# A nanobody at an aromatic surface with an acidic edge

A surface rich in aromatic rings and bordered by carboxylates poses two problems at once. A partner must cover the rings closely enough to displace water, yet avoid burying the neighboring charges without compensation. The site considered here, on a DUF3224 domain-containing protein from an unclassified Streptomyces, is such a surface.

Target sequence: MPTSSSAPATPATPAPASAPASAQTGGVFTFADWQEHPLGPQGTTPRLAQASVTNSFTGRIEAPATACAYTVAYTGDDTGTYTGMELVSGSVDGREGAFVLEERGTFGPTGTTCHFEVVPGSATGELTGLTGTGGFTSRHGEPSVTYTFTYDIA

Starting nanobody: QVQLVESGGALVQPGGSLRLSCAASGFDFDNTKTRWYRQAPGKEREWVATISSDSSYIAYEDSVKGRFTISRDDARNTVYLQMNSLKPEDTAVYYCAKNLSEGSGIFPLLSWGQGTQVTVSS

Modelled complex:
């Protein structure tokens, strides 16, 4: 039971201490069908690319195939940053709906770190009012990625 | 069929040297970036070095800089890892790897060799 706030905007009620470990759970996702095409000049850095990928989430988020698109800025051969959006259709802890994650991350020779948050107003169905944040760190060559996701449904 | 075959792993004493080879076939080696990884017992596989297809980009994990050298021989479709000043913490199975597709910078799926064991102990 995330936020209890049904009150109007008031002076800050002290936030409760972080919820027990349950608020920090997440799951695993796998990815497939990475496609990338260049934007603008290539051959040296900096360079840009646009990418798409399909992710399959299990755990706190259940989604068999997301639609995910990134803009990737390479500042070195294996190094750079990216931002993007991911449309998730499935469930969160058994509540069904769709929502969009806004994502940003950095990558280097060993792996990738990402932070993501729910786009305000994007959630539907039983997830209407969903807010949340999460993230992951992945290593190159691993077929699956552990993520965290902390959320509230007002 | 993509093949990456590592060889050259052995038991060596601390301070010793070893040269690993990775023979490649079944893909366009001349246009493919190649990497070395290693996995010590009970640990996750970790990146060691990368060499681009034209050798213009070479990078090393910090703990091996100055001791390890990655190189390639396009005529033999082979990538090498010269390992000098070996330490017990370099003990691991060493894997050569390539990207399954170009441009997968965020989530590179890799094709792996079978690995070759390097053991550094007195």
């Amino acid at each position: 039971m995330p936020t209890s706030s049904s009150a109007p905007a008031t002076p800050a009620t002290p936030a409760p201490a972080s919820a027990p470990a349950s608020a920090q759970t997440g799951g695993v996702f796998t990815f497939a069908d990475w496609q990338e095409h260049p934007l603008g000049p290539q051959g040296t850095t900096p360079r840009l690319a646009q990418a798409s990928v399909t992710n399959s989430f299990t755990g706190r988020i259940e989604a068999p195939a997301t639609a995910c698109a990134y803009t990737v800025a390479y500042t070195g051969d294996d190094t750079g940053t990216y931002t993007g959006m991911e449309l998730v259709s499935g469930s969160v802890d058994g509540r069904e709906g769709a929502f969009v994650l806004e994502e940003r991350g950095t990558f280097g020779p060993t792996g990738t770190t990402c932070h993501f948050e729910v786009v305000p107003g994007s959630a539907t169905g039983e997830l209407t009012g969903l807010t949340g944040t999460g993230g992951f760190t992945s290593r190159h060559g691993e077929p699956s990625v552990t993520y965290t996701f902390t959320y509230d449904i007002a | 069929q993509v093949q990456l075959v590592e060889s050259g792993g052995a038991l060596v004493q601390p301070g010793g040297s070893l040269r690993l080879s990775c023979a490649a076939s079944g893909f366009d080696f001349d246009n493919t970036k190649t990497r070395w990884y290693r996995q010590a017992p009970g640990k996750e596989r970790e990146w060691v070095a990368t060499i681009s297809s034209d050798s213009s980009y070479i990078a090393y994990e910090d703990s091996v800089k100055g001791r390890f050298t990655i190189s390639r021989d396009d005529a033999r479709n082979t990538v090498y890892l010269q390992m000098n000043s070996l330490k017990p913490e370099d003990t691991a199975v060493y894997y050569c790897a390539k990207n399954l597709s170009e441009g997968s910078g965020i989530f590179p799926l890799l094709s792996w060799g079978q690995g070759t064991q390097v053991t550094v102990s007195s």

Every structure and change in binding described here is computed, not measured. Numbering runs sequentially along each chain and follows no antibody scheme.

The binder's CDR3 loop lays Ile106 and Phe107 across the target's aromatic strands, while its Lys33, Arg35 and Tyr57 meet the target's acidic loop at Asp77 and Asp78. Each variant is made from, and compared with, the best design so far, called the parent.

## Arg35Glu and Phe107Trp

Binder Arg35 forms a salt bridge with target Asp78, and binder Phe107 lies against target Phe29, Phe31, Trp34 and Phe136. With both replaced, predicted affinity is lower. No reliable pose emerges, so charge repulsion and crowding by the larger ring remain only possibilities.

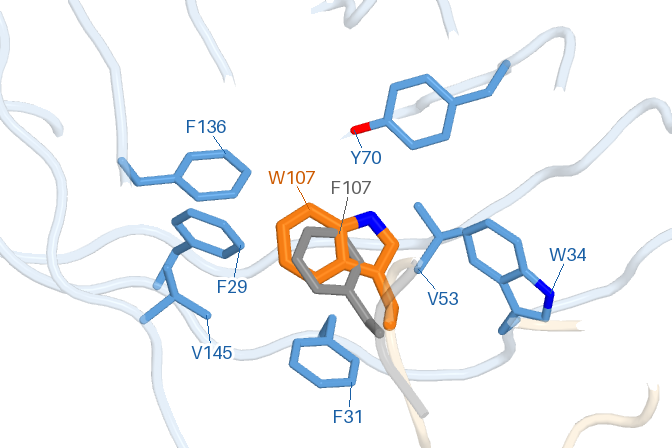
Phe107Trp is shown with the old side chain gray, the new one orange, and target residues including Phe29, Phe31 and Trp34 blue. Here and below, any dashes link polar atoms that lie close in one sampled model; the description keeps to bonds found in a majority of the models.

## Arg35Tyr

Tyrosine replaces the arginine paired with target Asp78. Computed binding goes down, and the binder's placement is uncertain. Either the lost charge or a poorly accommodated ring could be responsible.

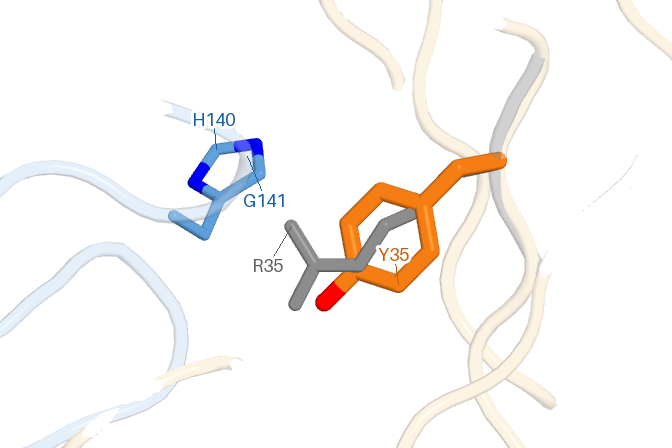
Arg35Tyr appears near target His140 and Gly141, with the old binder laid onto the new pose.

## Arg35Gln, Ile106Tyr and Pro108Ile

Besides Arg35 and its salt bridge, this variant alters Ile106, which touches target Trp34, Val72, Tyr82, Phe107 and Thr112, and Pro108, which rests on target His140. It scores below the parent. Without a dependable pose, no single substitution can be blamed.

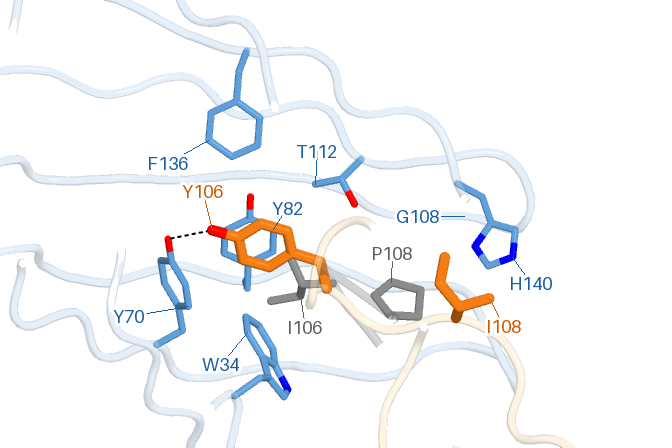
Ile106Tyr and Pro108Ile are drawn with target Trp34, Tyr82, Thr112 and His140.

## Gly103Arg, Ile106Phe and Pro108Tyr

The binder backbone makes hydrogen bonds at all three positions: Gly103 to target Trp34 and Tyr74, Ile106 to target Thr112, and Pro108 to target Gly141. Predicted affinity is about the same, and the parent stays.

Those bonds disappear, and Arg103 and Tyr108 only graze the target, but Phe106 keeps most of isoleucine's neighbors and reaches target Tyr70. Aromatic packing may offset the losses.

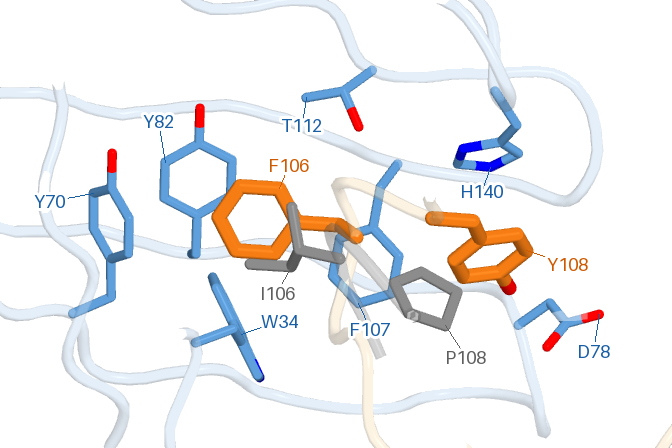
Ile106Phe and Pro108Tyr are shown with target Trp34, Tyr70, Tyr82 and His140.

## Pro108Val

Binder Pro108 sits against target His140 and shares a backbone hydrogen bond with target Gly141. The valine variant is predicted to bind better and becomes the parent.

Valine makes the same contacts, so these do not explain the gain. Removing the proline ring may let the loop settle with less strain.

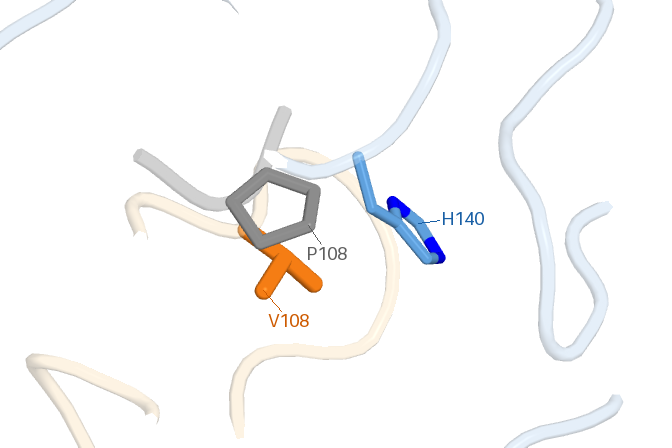
Pro108Val appears beside target His140, with the old binder laid onto the new pose.

## Leu100Glu and Leu109Lys

Binder Leu100 has no persistent target contact, whereas Leu109 leans on target Phe31. Computed binding goes up, and both substitutions are carried forward.

Lys109 retains the packing and adds a hydrogen bond to the backbone of Phe31, as suits a hydrocarbon stem tipped with an amine. That may account for the gain, although Glu100, still without a steady partner, could act indirectly. Target Asp78 gains a hydrogen bond from binder Tyr57 and loses its salt bridges to binder Lys33 and Arg35, which therefore seem dispensable here.

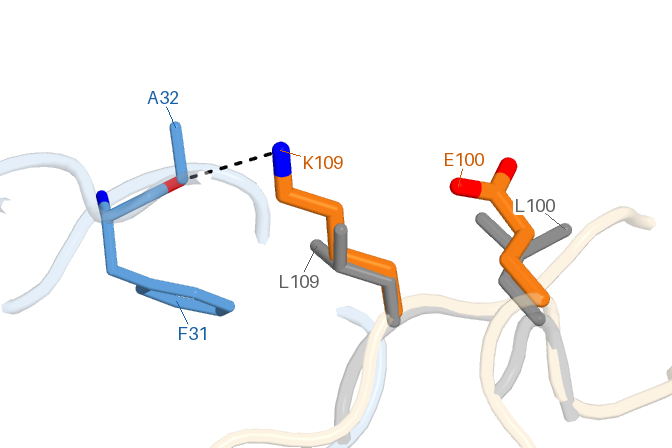
Leu109Lys and Leu100Glu are drawn with target Phe31 and Ala32.

## Ser52Asn and Gly103Thr

Binder Ser52 makes no lasting contact, and the Gly103 backbone bonds to target Tyr74. The variant scores about level with the parent and is not kept.

Asn52 brushes target Asp77, and the Thr103 backbone bonds to target Trp34. Target Asp78 trades its bond with binder Tyr57 for a salt bridge with binder Lys33. These exchanges may roughly cancel.

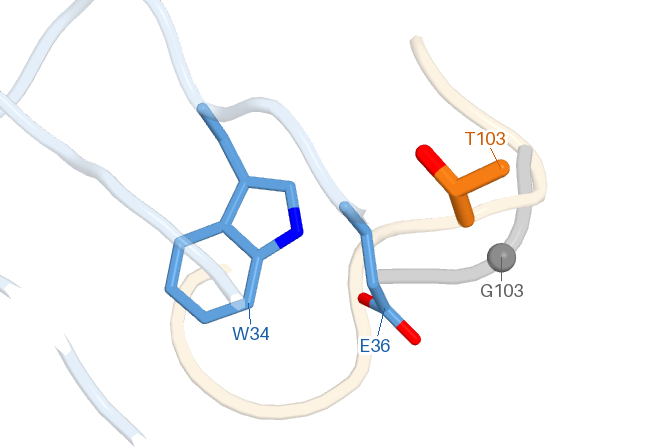
Gly103Thr is shown beside target Trp34 and Glu36.

## Gly103Glu and Gly105Tyr

Two binder glycines acquire side chains: Gly103, bonded to target Tyr74, and Gly105, which skims target Tyr74, Phe107, Thr112 and His140. Together the substitutions are expected to hurt.

The Glu103 backbone bonds to target Trp34, and Tyr105 meets target Tyr74, Asp78 and Phe107. The added packing may be outweighed by the ring's bulk or by extra negative charge near an acidic surface.

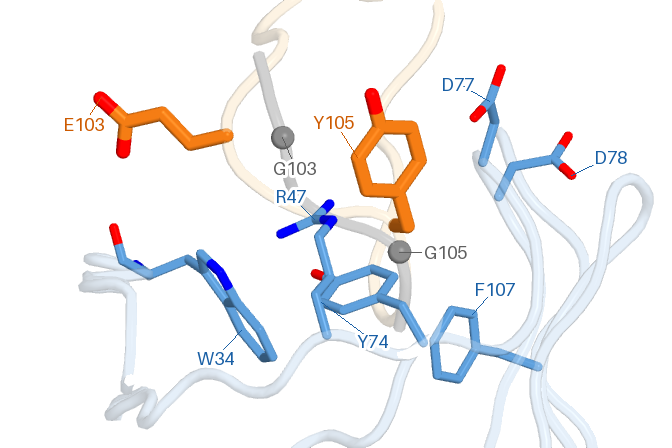
Gly105Tyr and Gly103Glu appear with target Trp34, Tyr74, Asp78 and Phe107.

## Gly103Phe

Here Gly103, with its backbone bond to target Tyr74, changes alone. Computed binding is essentially unchanged, so glycine stays. The new ring lies on target Trp34 and Glu36, perhaps just repaying the lost hydrogen bond.

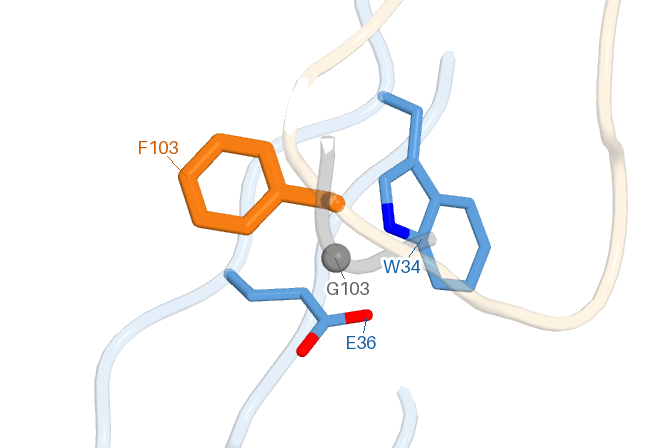
Gly103Phe is drawn with target Trp34 and Glu36.

## Tyr57Asn

Binder Tyr57 covers target Asp77 and Asp78 and hydrogen-bonds to the latter. With asparagine, predicted affinity is lower.

The shorter side chain reaches only Asp77. Binder Lys33 regains its salt bridge to Asp78, but this apparently cannot replace tyrosine's ring and hydroxyl.

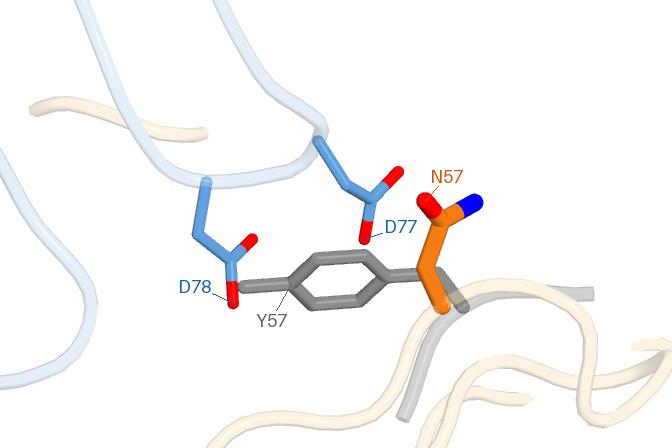
Tyr57Asn is shown beside target Asp77 and Asp78.

## Lys33Arg, Ser52Asn and Gly105Leu

In the parent, Lys33 pairs with target Asp77, Ser52 lacks a steady partner, and Gly105 makes only glancing contacts. This variant is predicted to bind far better, and all three substitutions pass into the new parent.

Arg33 keeps the salt bridge, Asn52 hydrogen-bonds to the same aspartate, and Leu105 settles against target Tyr74, Asp78 and Phe107. Leucine plausibly fills space left by glycine while the polar pair satisfies the carboxylate. Their shares cannot be separated, and Asn52 brought no net gain earlier alongside Thr103.

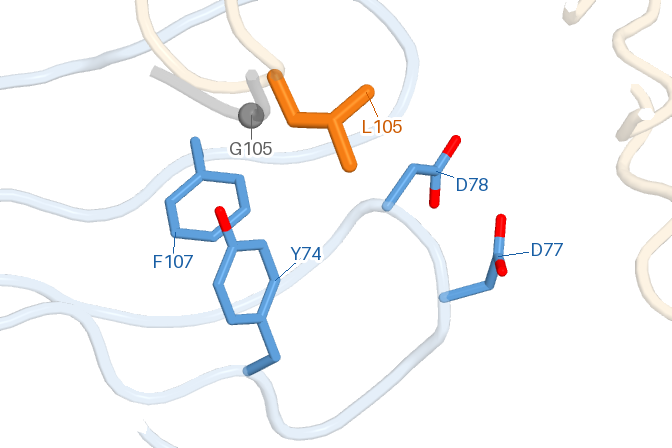
Gly105Leu appears with target Tyr74, Asp77, Asp78 and Phe107.

## Tyr57Lys and Ile106His

Binder Tyr57 spans the target's two aspartates, and Ile106 nestles among target Trp34, Val72, Tyr82 and Phe107. Computed binding goes down sharply. No trustworthy pose results, but losing tyrosine's contacts and placing a polar imidazole in hydrophobic surroundings could both contribute.

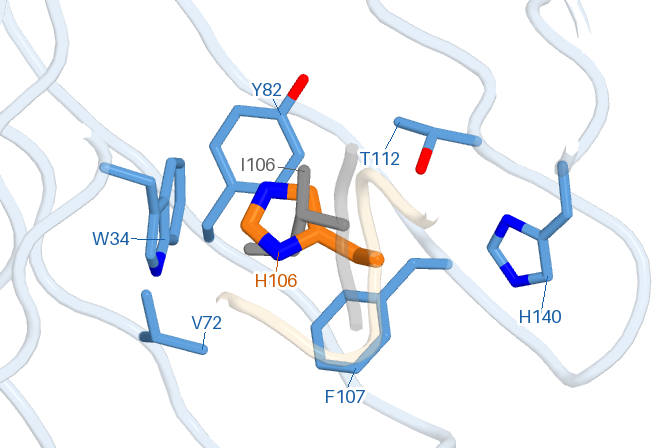
Ile106His is drawn with target Trp34, Val72, Tyr82 and Phe107.

## Phe107Asp

Binder Phe107 is surrounded by target Phe29, Phe31, Trp34, Val53 and Phe136. The aspartate variant scores far below the parent and cannot be placed with confidence. A small carboxylate would probably give up both the ring's packing and its own hydration in this nonpolar cluster.

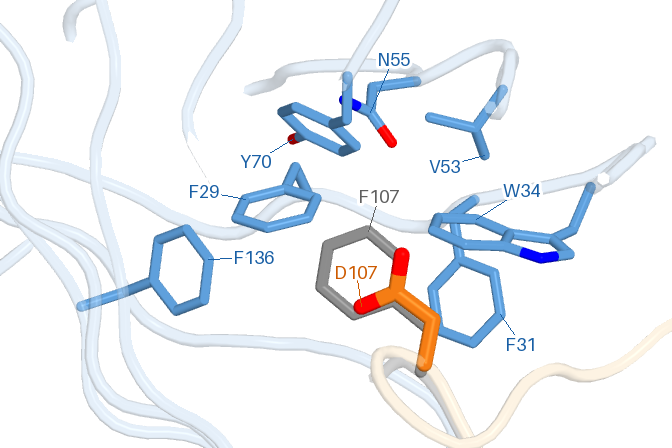
Phe107Asp is shown among target Phe29, Phe31, Trp34, Val53 and Phe136.

## Ser104Pro

Binder Ser104 rests against target Trp34. Predicted affinity is much lower with proline. That contact survives, so the contacts offer no explanation. Proline may impose an unfavorable backbone geometry on this part of the loop.

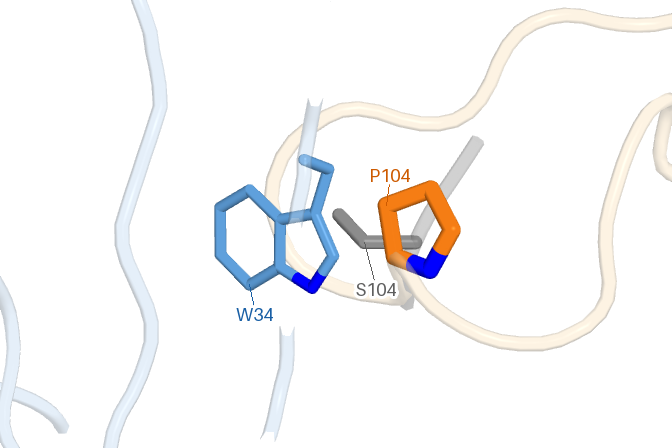
Ser104Pro appears beside target Trp34.

## Gly103Met and Leu110Asn

Binder Gly103 now only brushes target Trp34, while Leu110 lies on target Gly141. The pair of substitutions is expected to hurt badly.

Met103 scarcely engages the target, Asn110 still meets Gly141, and binder Arg35 loses a hydrogen bond to the backbone of target Pro109. Since an earlier parent tolerated phenylalanine at 103, suspicion falls on the loss of leucine's nonpolar surface, though that change is not isolated.

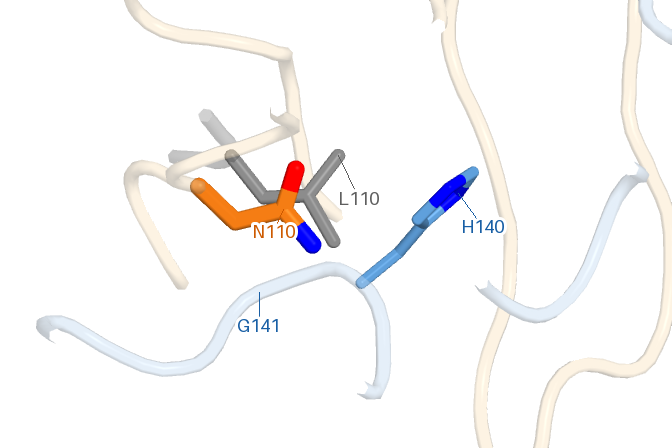
Leu110Asn is drawn with target His140 and Gly141.

## Ser101Asp

Binder Ser101 has no stable contact with the target. Predicted affinity hardly moves, and the parent is retained. Aspartate also finds no partner, consistent with a position outside the interface.

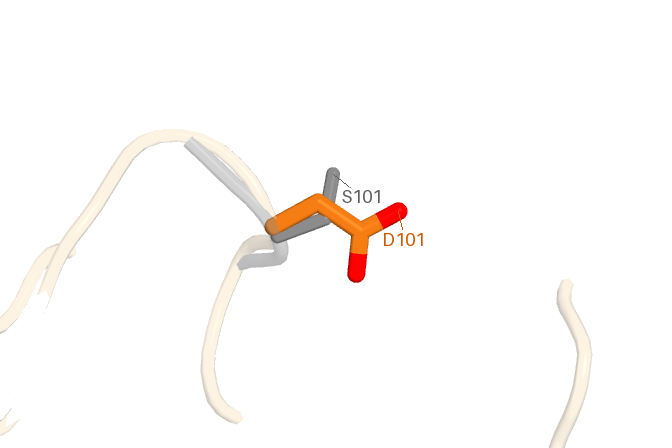
Ser101Asp is shown with no target residue close enough to draw.

## Asn52Lys, Tyr57Lys and Phe107Ile

Binder Asn52 and Tyr57 hydrogen-bond to target Asp77 and Asp78 respectively, and binder Phe107 occupies the aromatic cluster. The variant is predicted to bind far worse.

Lys52 forms a salt bridge with Asp77, but Lys57 misses Asp78. Ile107 reaches target Val145 while losing target Phe29, Trp34 and Val53. The new ion pair seems unable to repay these losses.

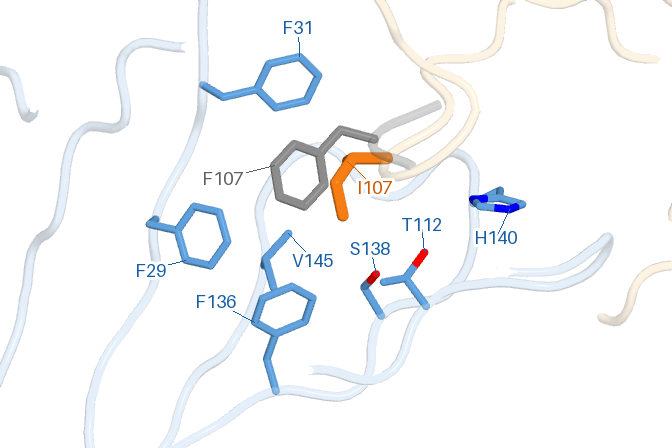
Phe107Ile appears with target Phe29, Phe31, Phe136 and Val145.

## Thr50Leu, Ile106Tyr and Phe107Asn

Binder Thr50 grazes target Asp78, while binder Ile106 and Phe107 cover adjoining hydrophobic patches. Computed binding goes down steeply.

The pose shifts, and Tyr106 takes over phenylalanine's former neighbors, with hydrogen bonds to target Asn55 and Tyr70. Asn107 touches target Phe31 and bonds to the backbone of target Glu142, while Leu50 remains marginal. One ring probably cannot do the work of both hydrophobic residues.

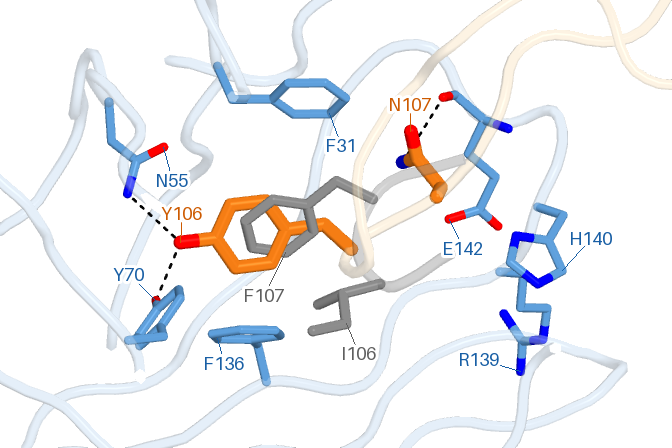
Ile106Tyr and Phe107Asn are drawn with target Phe31, Asn55, Tyr70 and Glu142.

## The resulting design

The best design carries Lys33Arg, Ser52Asn, Leu100Glu, Gly105Leu, Pro108Val and Leu109Lys. Its predicted affinity is far higher than that of the starting nanobody, and its interface is modelled with confidence.

Final sequence: QVQLVESGGALVQPGGSLRLSCAASGFDFDNTRTRWYRQAPGKEREWVATINSDSSYIAYEDSVKGRFTISRDDARNTVYLQMNSLKPEDTAVYYCAKNESEGSLIFVKLSWGQGTQVTVSS

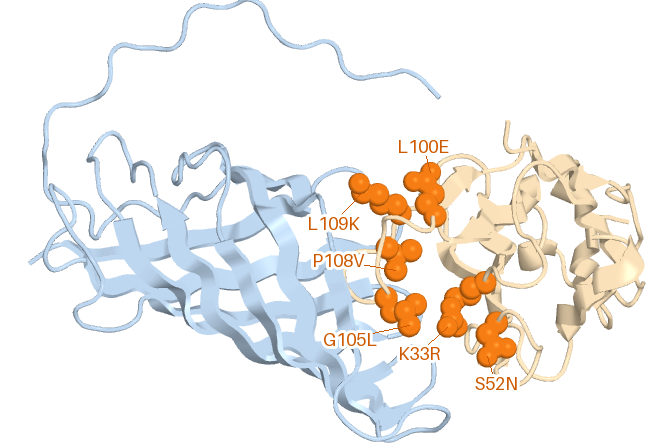
The final complex is shown with the target pale blue, the binder pale orange, and side chains that differ from the start as orange spheres.

## What the target asks of a binder

The predictions favor a hydrophobic CDR3 segment across the aromatic strands. Binder Phe107 supplies a ring for the cluster around target Phe31 and Trp34, with aliphatic Ile106 and Leu105 alongside. Valine is preferred to proline at binder position 108. Lys109 and Leu110 suit the flank, although the evidence for both, as for positions 105 and 106, comes from combined substitutions.

At target Asp77 and Asp78, the predictions favor well-placed hydrogen-bond donors: binder Tyr57, accompanied by Arg33 and Asn52. Binder Arg35 is best retained, since every variant replacing it scores lower. Binder positions 101 and 103 tolerate some change without evident benefit.

The changes to avoid, on these predictions, are a carboxylate at binder position 107, proline at 104 and a short side chain at 57. Less directly, the combined variants warn against any loss of the ring at 107 and against polar replacements at 106 or 110.